# Mutations in a minibinder against a NUDIX domain-containing protein

Target, a NUDIX domain-containing protein from Enterobacteriaceae: MAKIYLILTDRKYVLVAKGGKSGNPPEERRGYHLPGGKFENRDKNSFGTVIRELEEETGIKLENHQPWGNEITHKKAVGAKFVIVETENVPALVEGFNNLDVSKRPKITNKYDEPFTELVSLPLENCWKDKNFNSDYLTDYFGYGLEEAMKVLG

Starting binder: GLEGMSARELRREVRRLHDEMADLAQESPEAYEAAERLLERAFDEARDARYEQGLDDASYLRAMIRLLRRAKAELERAVRRQRRRRRRRS

Predicted complex (target, then binder):
């Protein structure tokens, strides 16, 4: 099943997450992640997947939003798709999550994952080059998706 | 061998193997589906081994490389079969 990742941006920042992996992940998987996951039968489309995953992973509900443009792929991100969603204020969403008491954050039931420990407002300019995207080199391809998004966001 | 490689060298080899498979994936929708499945299997098996055996980073990367090498060989065979079928149909 395709893995679908969210590029949530206000045109100045993109919302990224830290943590969410348990155990001793390889160095390339430590760092920033895009919210997302595998498509499920209850998701009607890729937009539905990223909205569900965002809520499950962060508690953030994006009401009255729509995907910006078509879903993005990259030839070196085999099996991954990216959905851009434009919002008004990424820093406010990040601050809202980071100020939550840990007990009120979503619980993760996957034995390989841990709850996200922090959200970050990553400046959109050259974001795909950030050294904290270690995991995008192995399985989740976050850098490829962000690089493609920058080409269409202009 | 893999035992003598630094972590940086191991990461580079993982990326190289992945990129080669991604290139093969572009040949057809059938090749893409095979590549997606084989890559997912390799990454999932390496992750499972890491947690079950408590592998450190280098051992995890070496396991990943061995799985990717097998996956790439399997993908190459699948692409060759698909090419032969297309030639017979044209």
């Amino acid at each position: 099943m395709a893995k679908i990742y969210l590029i949530l941006t206000d045109r100045k920042y993109v919302l990224v997450a830290k943590g969410g992996k348990s155990g001793n992940p390889p160095e390339e998987r430590r760092g920033y992640h895009l919210p997302g996951g595998k498509f499920e039968n209850r998701d009607k489309n890729s937009f539905g997947t990223v909205i569900r995953e965002l809520e499950e992973e962060t508690g953030i509900k994006l009401e009255n939003h729509q995907p910006w443009g078509n879903e993005i792929t990259h030839k070196k991100a085999v099996g991954a798709k990216f959905v851009i969603v434009e919002t008004e204020n990424v820093p406010a969403l990040v601050e809202g999550f980071n100020n939550l008491d840990v007990s009120k954050r979503p619980k993760i039931t996957n034995k390989y994952d841990e709850p996200f420990t922090e959200l970050v407002s990553l400046p959109l300019e050259n974001c795909w080059k950030d050294k904290n995207f270690n995991s995008d080199y192995l399985t989740d391809y976050f850098g490829y998706g962000l690089e493609e998004a920058m080409k269409v966001l202009g | 061998g893999l035992e003598g490689m630094s972590a940086r060298e191991l990461r580079r080899e993982v990326r190289r193997l992945h990129d080669e498979m991604a290139d093969l994936a572009q040949e057809s929708p059938e090749a893409y589906e095979a590549a997606e499945r084989l890559l997912e299997r390799a990454f999932d098996e390496a992750r499972d081994a890491r947690y079950e055996q408590g592998l450190d980073d280098a051992s995890y990367l070496r396991a990943m490389i061995r799985l990717l090498r097998r996956a790439k060989a399997e993908l190459e065979r699948a692409v060759r079969r698909q090419r032969r079928r297309r030639r017979r149909r044209s």

All structures and effects described here come from computational prediction, and real binding may differ.

## R to K at positions 15 and 16, R to Q at 47, L to Y at 61

Predicted binding was stronger, and this design became the incumbent. Binder positions 15 and 61 had previously made no steady contact. Now K15, in helix 1, formed a salt bridge with target D140 and a hydrogen bond to Y144, while Y61, in helix 3, hydrogen-bonded to target E28 and lay against L138. Position 16 stayed uninvolved, and Q47 kept the contact with target Y112. The new polar contacts plausibly explained the gain, although no mutation was tested alone.

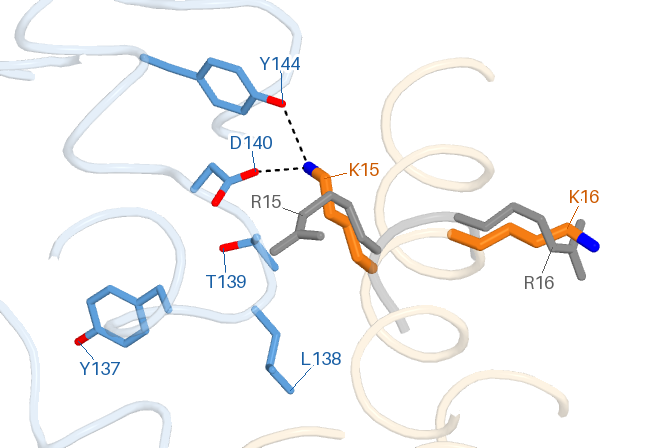
R to K at positions 15 and 16 near target D140 and Y144, with old side chains gray, new ones orange and target residues blue. Here and below, any dashes link polar atoms that lie close in one sampled model; the discussion ignores those that don't recur across predictions.

## E to Q at position 36, L to F at 39

These helix 2 mutations were predicted to destabilize the complex. Q36 still touched target G79 but lacked the glutamate's hydrogen bond to the A2 backbone. The larger F39 found no partner beyond target V78, and binder Y32 lost its packing against G79.

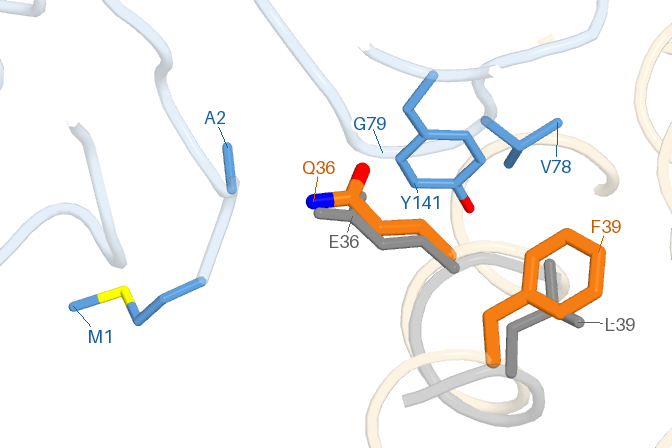
E to Q at position 36 and L to F at 39, beside target A2, V78 and G79.

## D to A at position 19, Q to N at 26, E to D at 40, A to V at 78

This design had weaker predicted binding than the incumbent. The shortened N26 and D40 kept their bonds to target K75 and K38, respectively, and binder A19 and V78 made no steady contact. The cost may have been indirect, since binder K15 and Y32 lost their hydrogen bonds to the target.

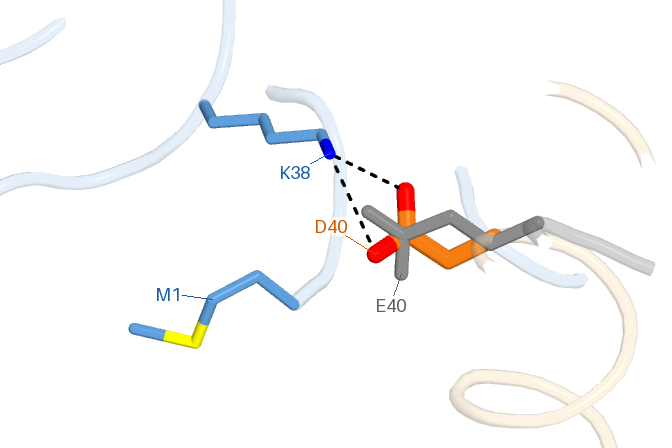
E to D at position 40, with target M1 and K38.

## A to L at position 35, R to K at 50

Predicted binding became much weaker. L35 gained hydrophobic contact with target V78, but K50, though still against P26, did not reproduce arginine's hydrogen bond to the N24 backbone. Binder H18 and Q26 also lost hydrogen bonds, to target Y141 and K75. The added packing apparently could not offset these losses.

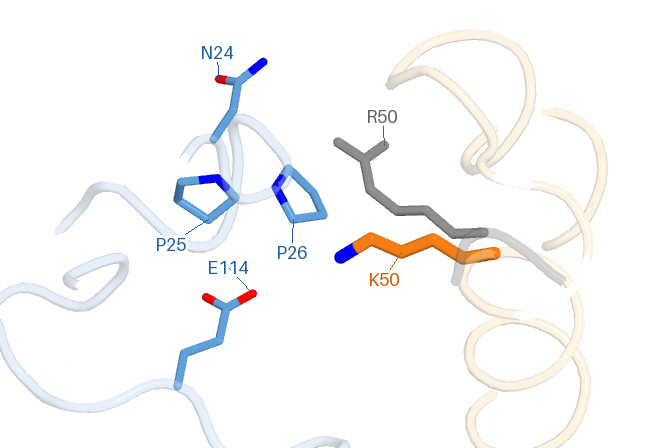
R to K at position 50, near target N24 and P26.

## K to L at position 15, E to F at 36, F to T at 43, D to Y at 57

The set was predicted to destabilize the complex greatly. The binder shifted, bringing L15 and T43 against target Y137, F36 against M1 and A2, and Y57 against P25, P26 and R29. This packing replaced polar bonds to target D140, Y144 and A2, which suggested that extra hydrophobic surface was a poor substitute.

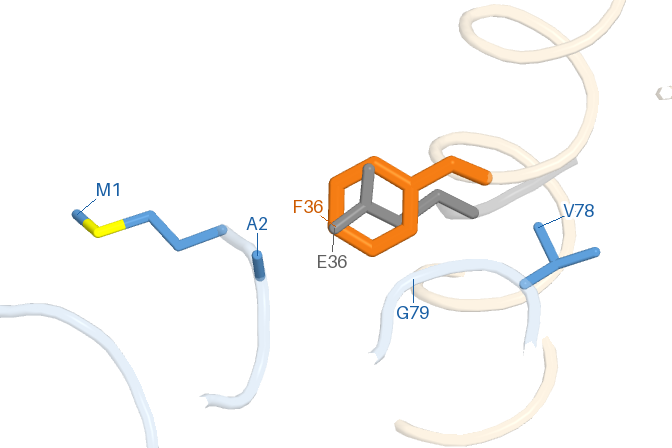
E to F at position 36, with target M1, A2 and G79.

## A to V at position 22, Y to P at 32, E to R at 40, D to E at 48

Much weaker binding was predicted, with the binder displaced. V22 reached target V78, and E48 kept the hydrogen bond to Y112. However, P32 gave up tyrosine's hold on target V78 and G79, and proline may also have strained helix 2. Charge reversal at position 40 removed the salt bridge to target K38.

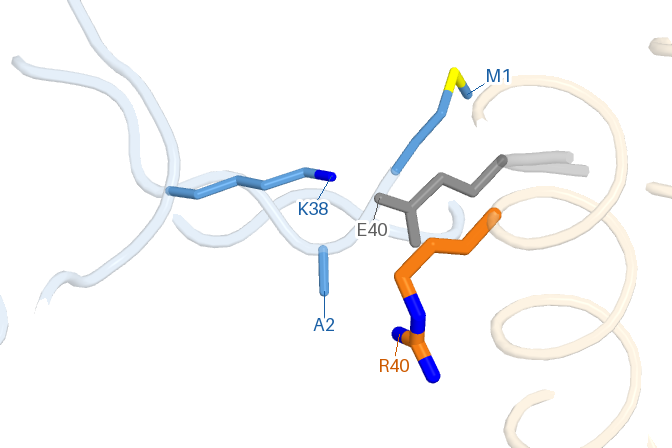
E to R at position 40, near target M1 and K38.

## R to S at position 11, R to Q at 50

This pair weakened predicted binding and altered the binder's placement. S11 traded packing on target L138 for a hydrogen bond to the D136 backbone. Q50 only grazed target G23, losing N24 and P26. As with lysine earlier, the replacement seemed to lack arginine's combination of reach and hydrogen-bond donors.

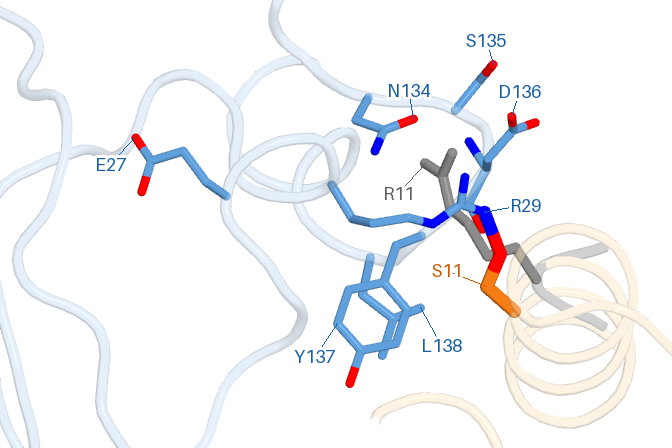
R to S at position 11, beside target D136 and L138.

## Y to F at position 32, E to Y at 36

A large destabilization of the complex was predicted. Without a hydroxyl, F32 retained target V78 but lost G79 and its backbone hydrogen bond. Y36 spread over target A2, V78 and G79, yet made no hydrogen bond to A2. Together, these changes suggested that rings alone did not satisfy this patch of exposed backbone.

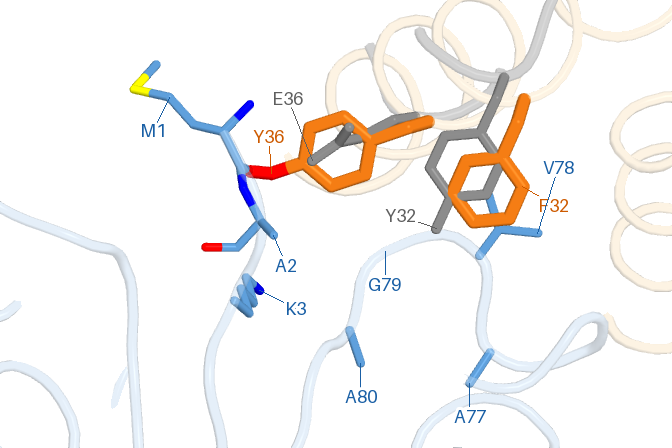
Y to F at position 32 and E to Y at 36, with target A2, V78 and G79.

## D to I at position 19, A to V at 22

Predicted binding was weaker than the incumbent's. I19 lost aspartate's marginal contact with target K76, while the bulkier V22 pressed against K76 and V78. Binder K15 and H18 lost their hydrogen bonds to target Y144 and Y141, perhaps because the added bulk disturbed the seating of helix 1.

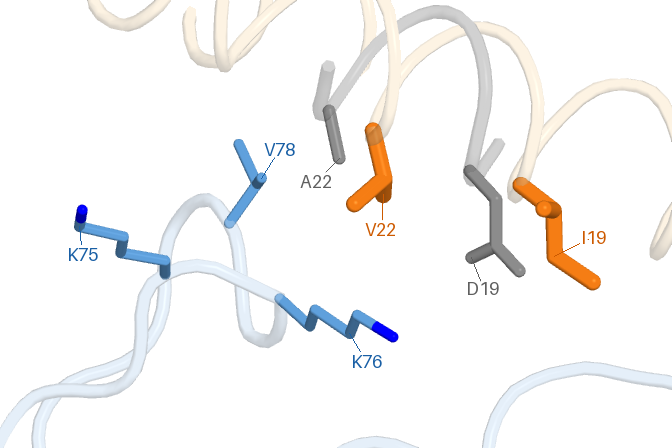
D to I at position 19 and A to V at 22, near target K76 and V78.

## K to R at position 16, Q to Y at 47

These mutations were predicted to stabilize the complex, and the design became the incumbent. The restored R16 made no steady contact, so Y47 was the likelier cause. Glutamine had touched only target Y112, whereas the broad ring also covered P26 and R29. Elsewhere, binder H18 gained packing on target K76, and binder E52 formed a salt bridge with target K111.

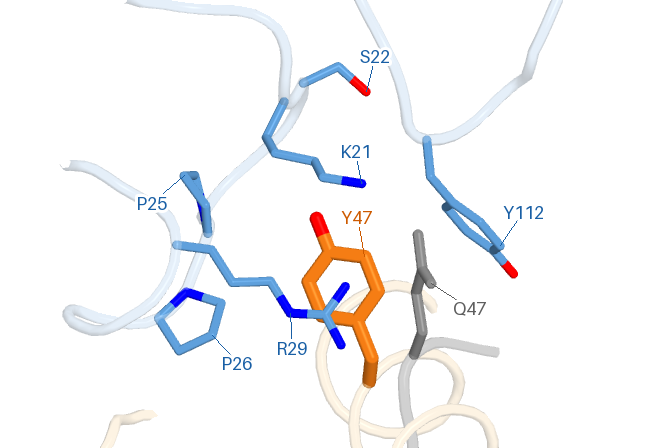
Q to Y at position 47, among target P26, R29 and Y112.

## D to Y at position 19, A to I at 22, E to H at 36, F to T at 43

Against the new incumbent, predicted binding was far weaker. Y19 exchanged a salt bridge with target K76 for hydrogen bonds to T139 and D140. I22 added packing, H36 stayed on target G79, and the smaller T43 lost T139. Binder R11, K15 and H18 each lost a polar bond, possibly because the larger side chains crowded helix 1.

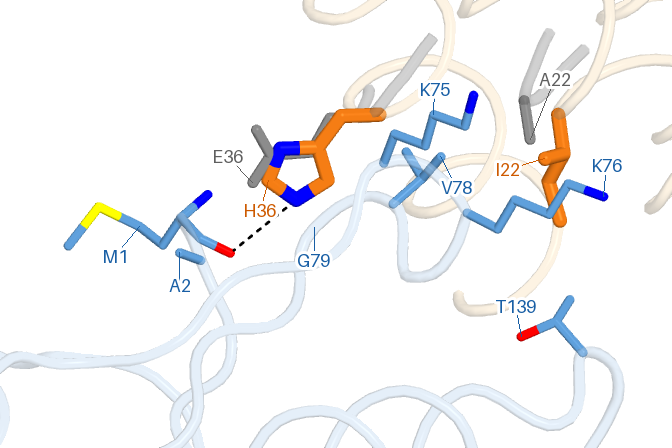
E to H at position 36 and A to I at 22, with target K76, V78, G79 and T139.

## K to E at position 15, Y to T at 32

The complex was predicted to be much less stable. In the incumbent, K15 hydrogen-bonded to target Y144 and the D136 backbone. E15 lost these bonds and placed a negative charge beside that aspartate. T32, probably too short, only brushed target V78 and G79.

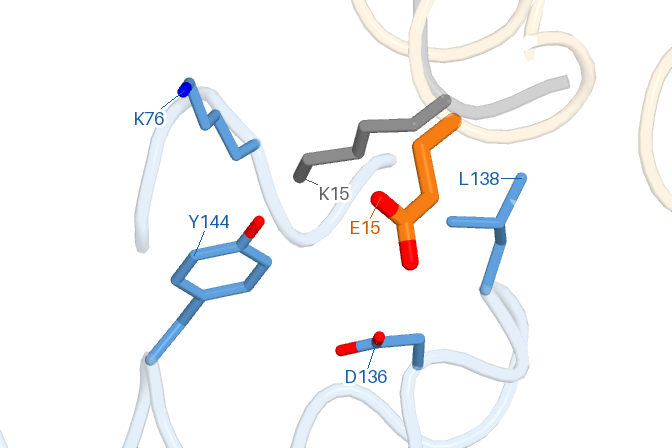
K to E at position 15, near target D136 and Y144.

## V to T at position 14, K to R at 15, E to L at 40, Y to K at 47

Weaker binding was predicted for this design. T14 still met target L138, but R15 lost lysine's hydrogen bonds despite sharing its charge. L40 could not form the salt bridge to target K38. K47 lost the packing on target P26 and R29 and brought positive charge near K3 and R29, probably adding repulsion.

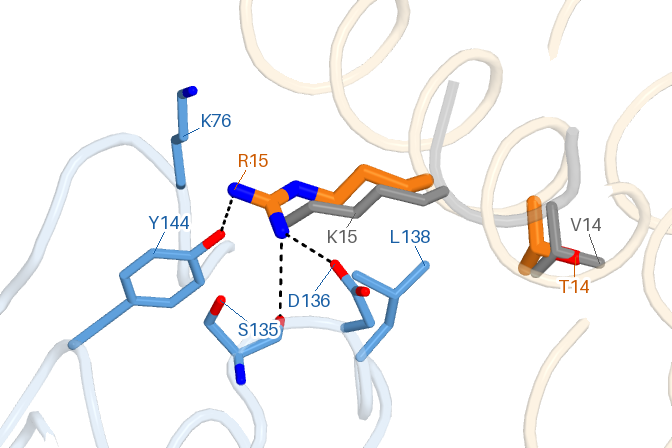
K to R at position 15 and V to T at 14, with target D136, L138 and Y144.

## E to L at position 36, Y to W at 61

The pair was predicted to destabilize the complex. L36 added contact with target V78, whereas W61 lay against E28 without tyrosine's hydrogen bond. That loss may have contributed, as may the broken salt bridge between binder R11 and target D136.

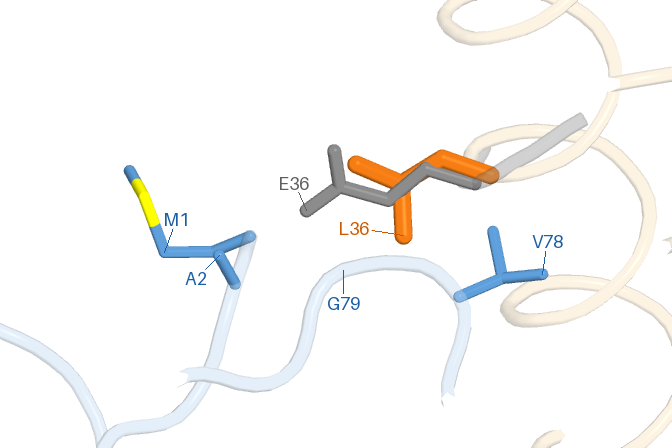
E to L at position 36, beside target V78 and G79.

## R to Y at position 11, A to T at 22, Y to M at 32, M to F at 64

Predicted binding was much weaker. Y11 replaced the salt bridge to target D136 with packing and backbone hydrogen bonds at D136 and Y137. T22 and F64 also added packing. These gains apparently did not compensate for M32 losing target G79, or for binder V14, K15 and H18 losing contacts.

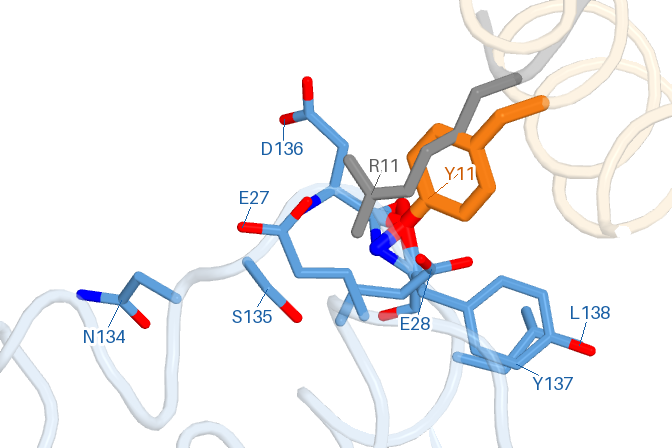
R to Y at position 11, near target E28, D136 and Y137.

## The best design and what the target favored

The best design carried R to K at position 15, R to Y at 47 and L to Y at 61. Its predicted binding was far stronger than the starting binder's, and its interface was modelled with confidence.

Final binder: GLEGMSARELRREVKRLHDEMADLAQESPEAYEAAERLLERAFDEAYDARYEQGLDDASYYRAMIRLLRRAKAELERAVRRQRRRRRRRS

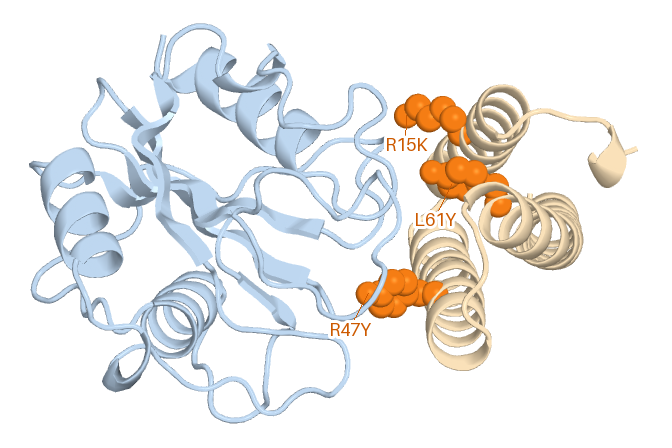
The final complex, with the target pale blue, the binder pale orange and side chains that differ from the start as orange spheres.

Because mutations came in groups, preferences at single positions remained inferences. In binder helix 1, the predictions favored arginine at 11 and lysine at 15 near target D136 and Y144, valine at 14 against L138, histidine at 18 between K76 and Y141, and aspartate at 19 facing K76. Binder Q26 held the target K75 backbone.

In helix 2, they favored tyrosine at 32 to cover target V78 and hydrogen-bond to G79, glutamate at 36 beside G79 and at 40 facing K38, tyrosine at 47 across P26, R29 and Y112, and arginine at 50 for the N24 backbone. In helix 3, tyrosine at 61 supplied a hydrogen bond to target E28.

The predictions disfavored designs that enlarged binder A22, reversed the charge at 15 or 40, put lysine at 47, or traded established hydrogen bonds for hydrophobic bulk.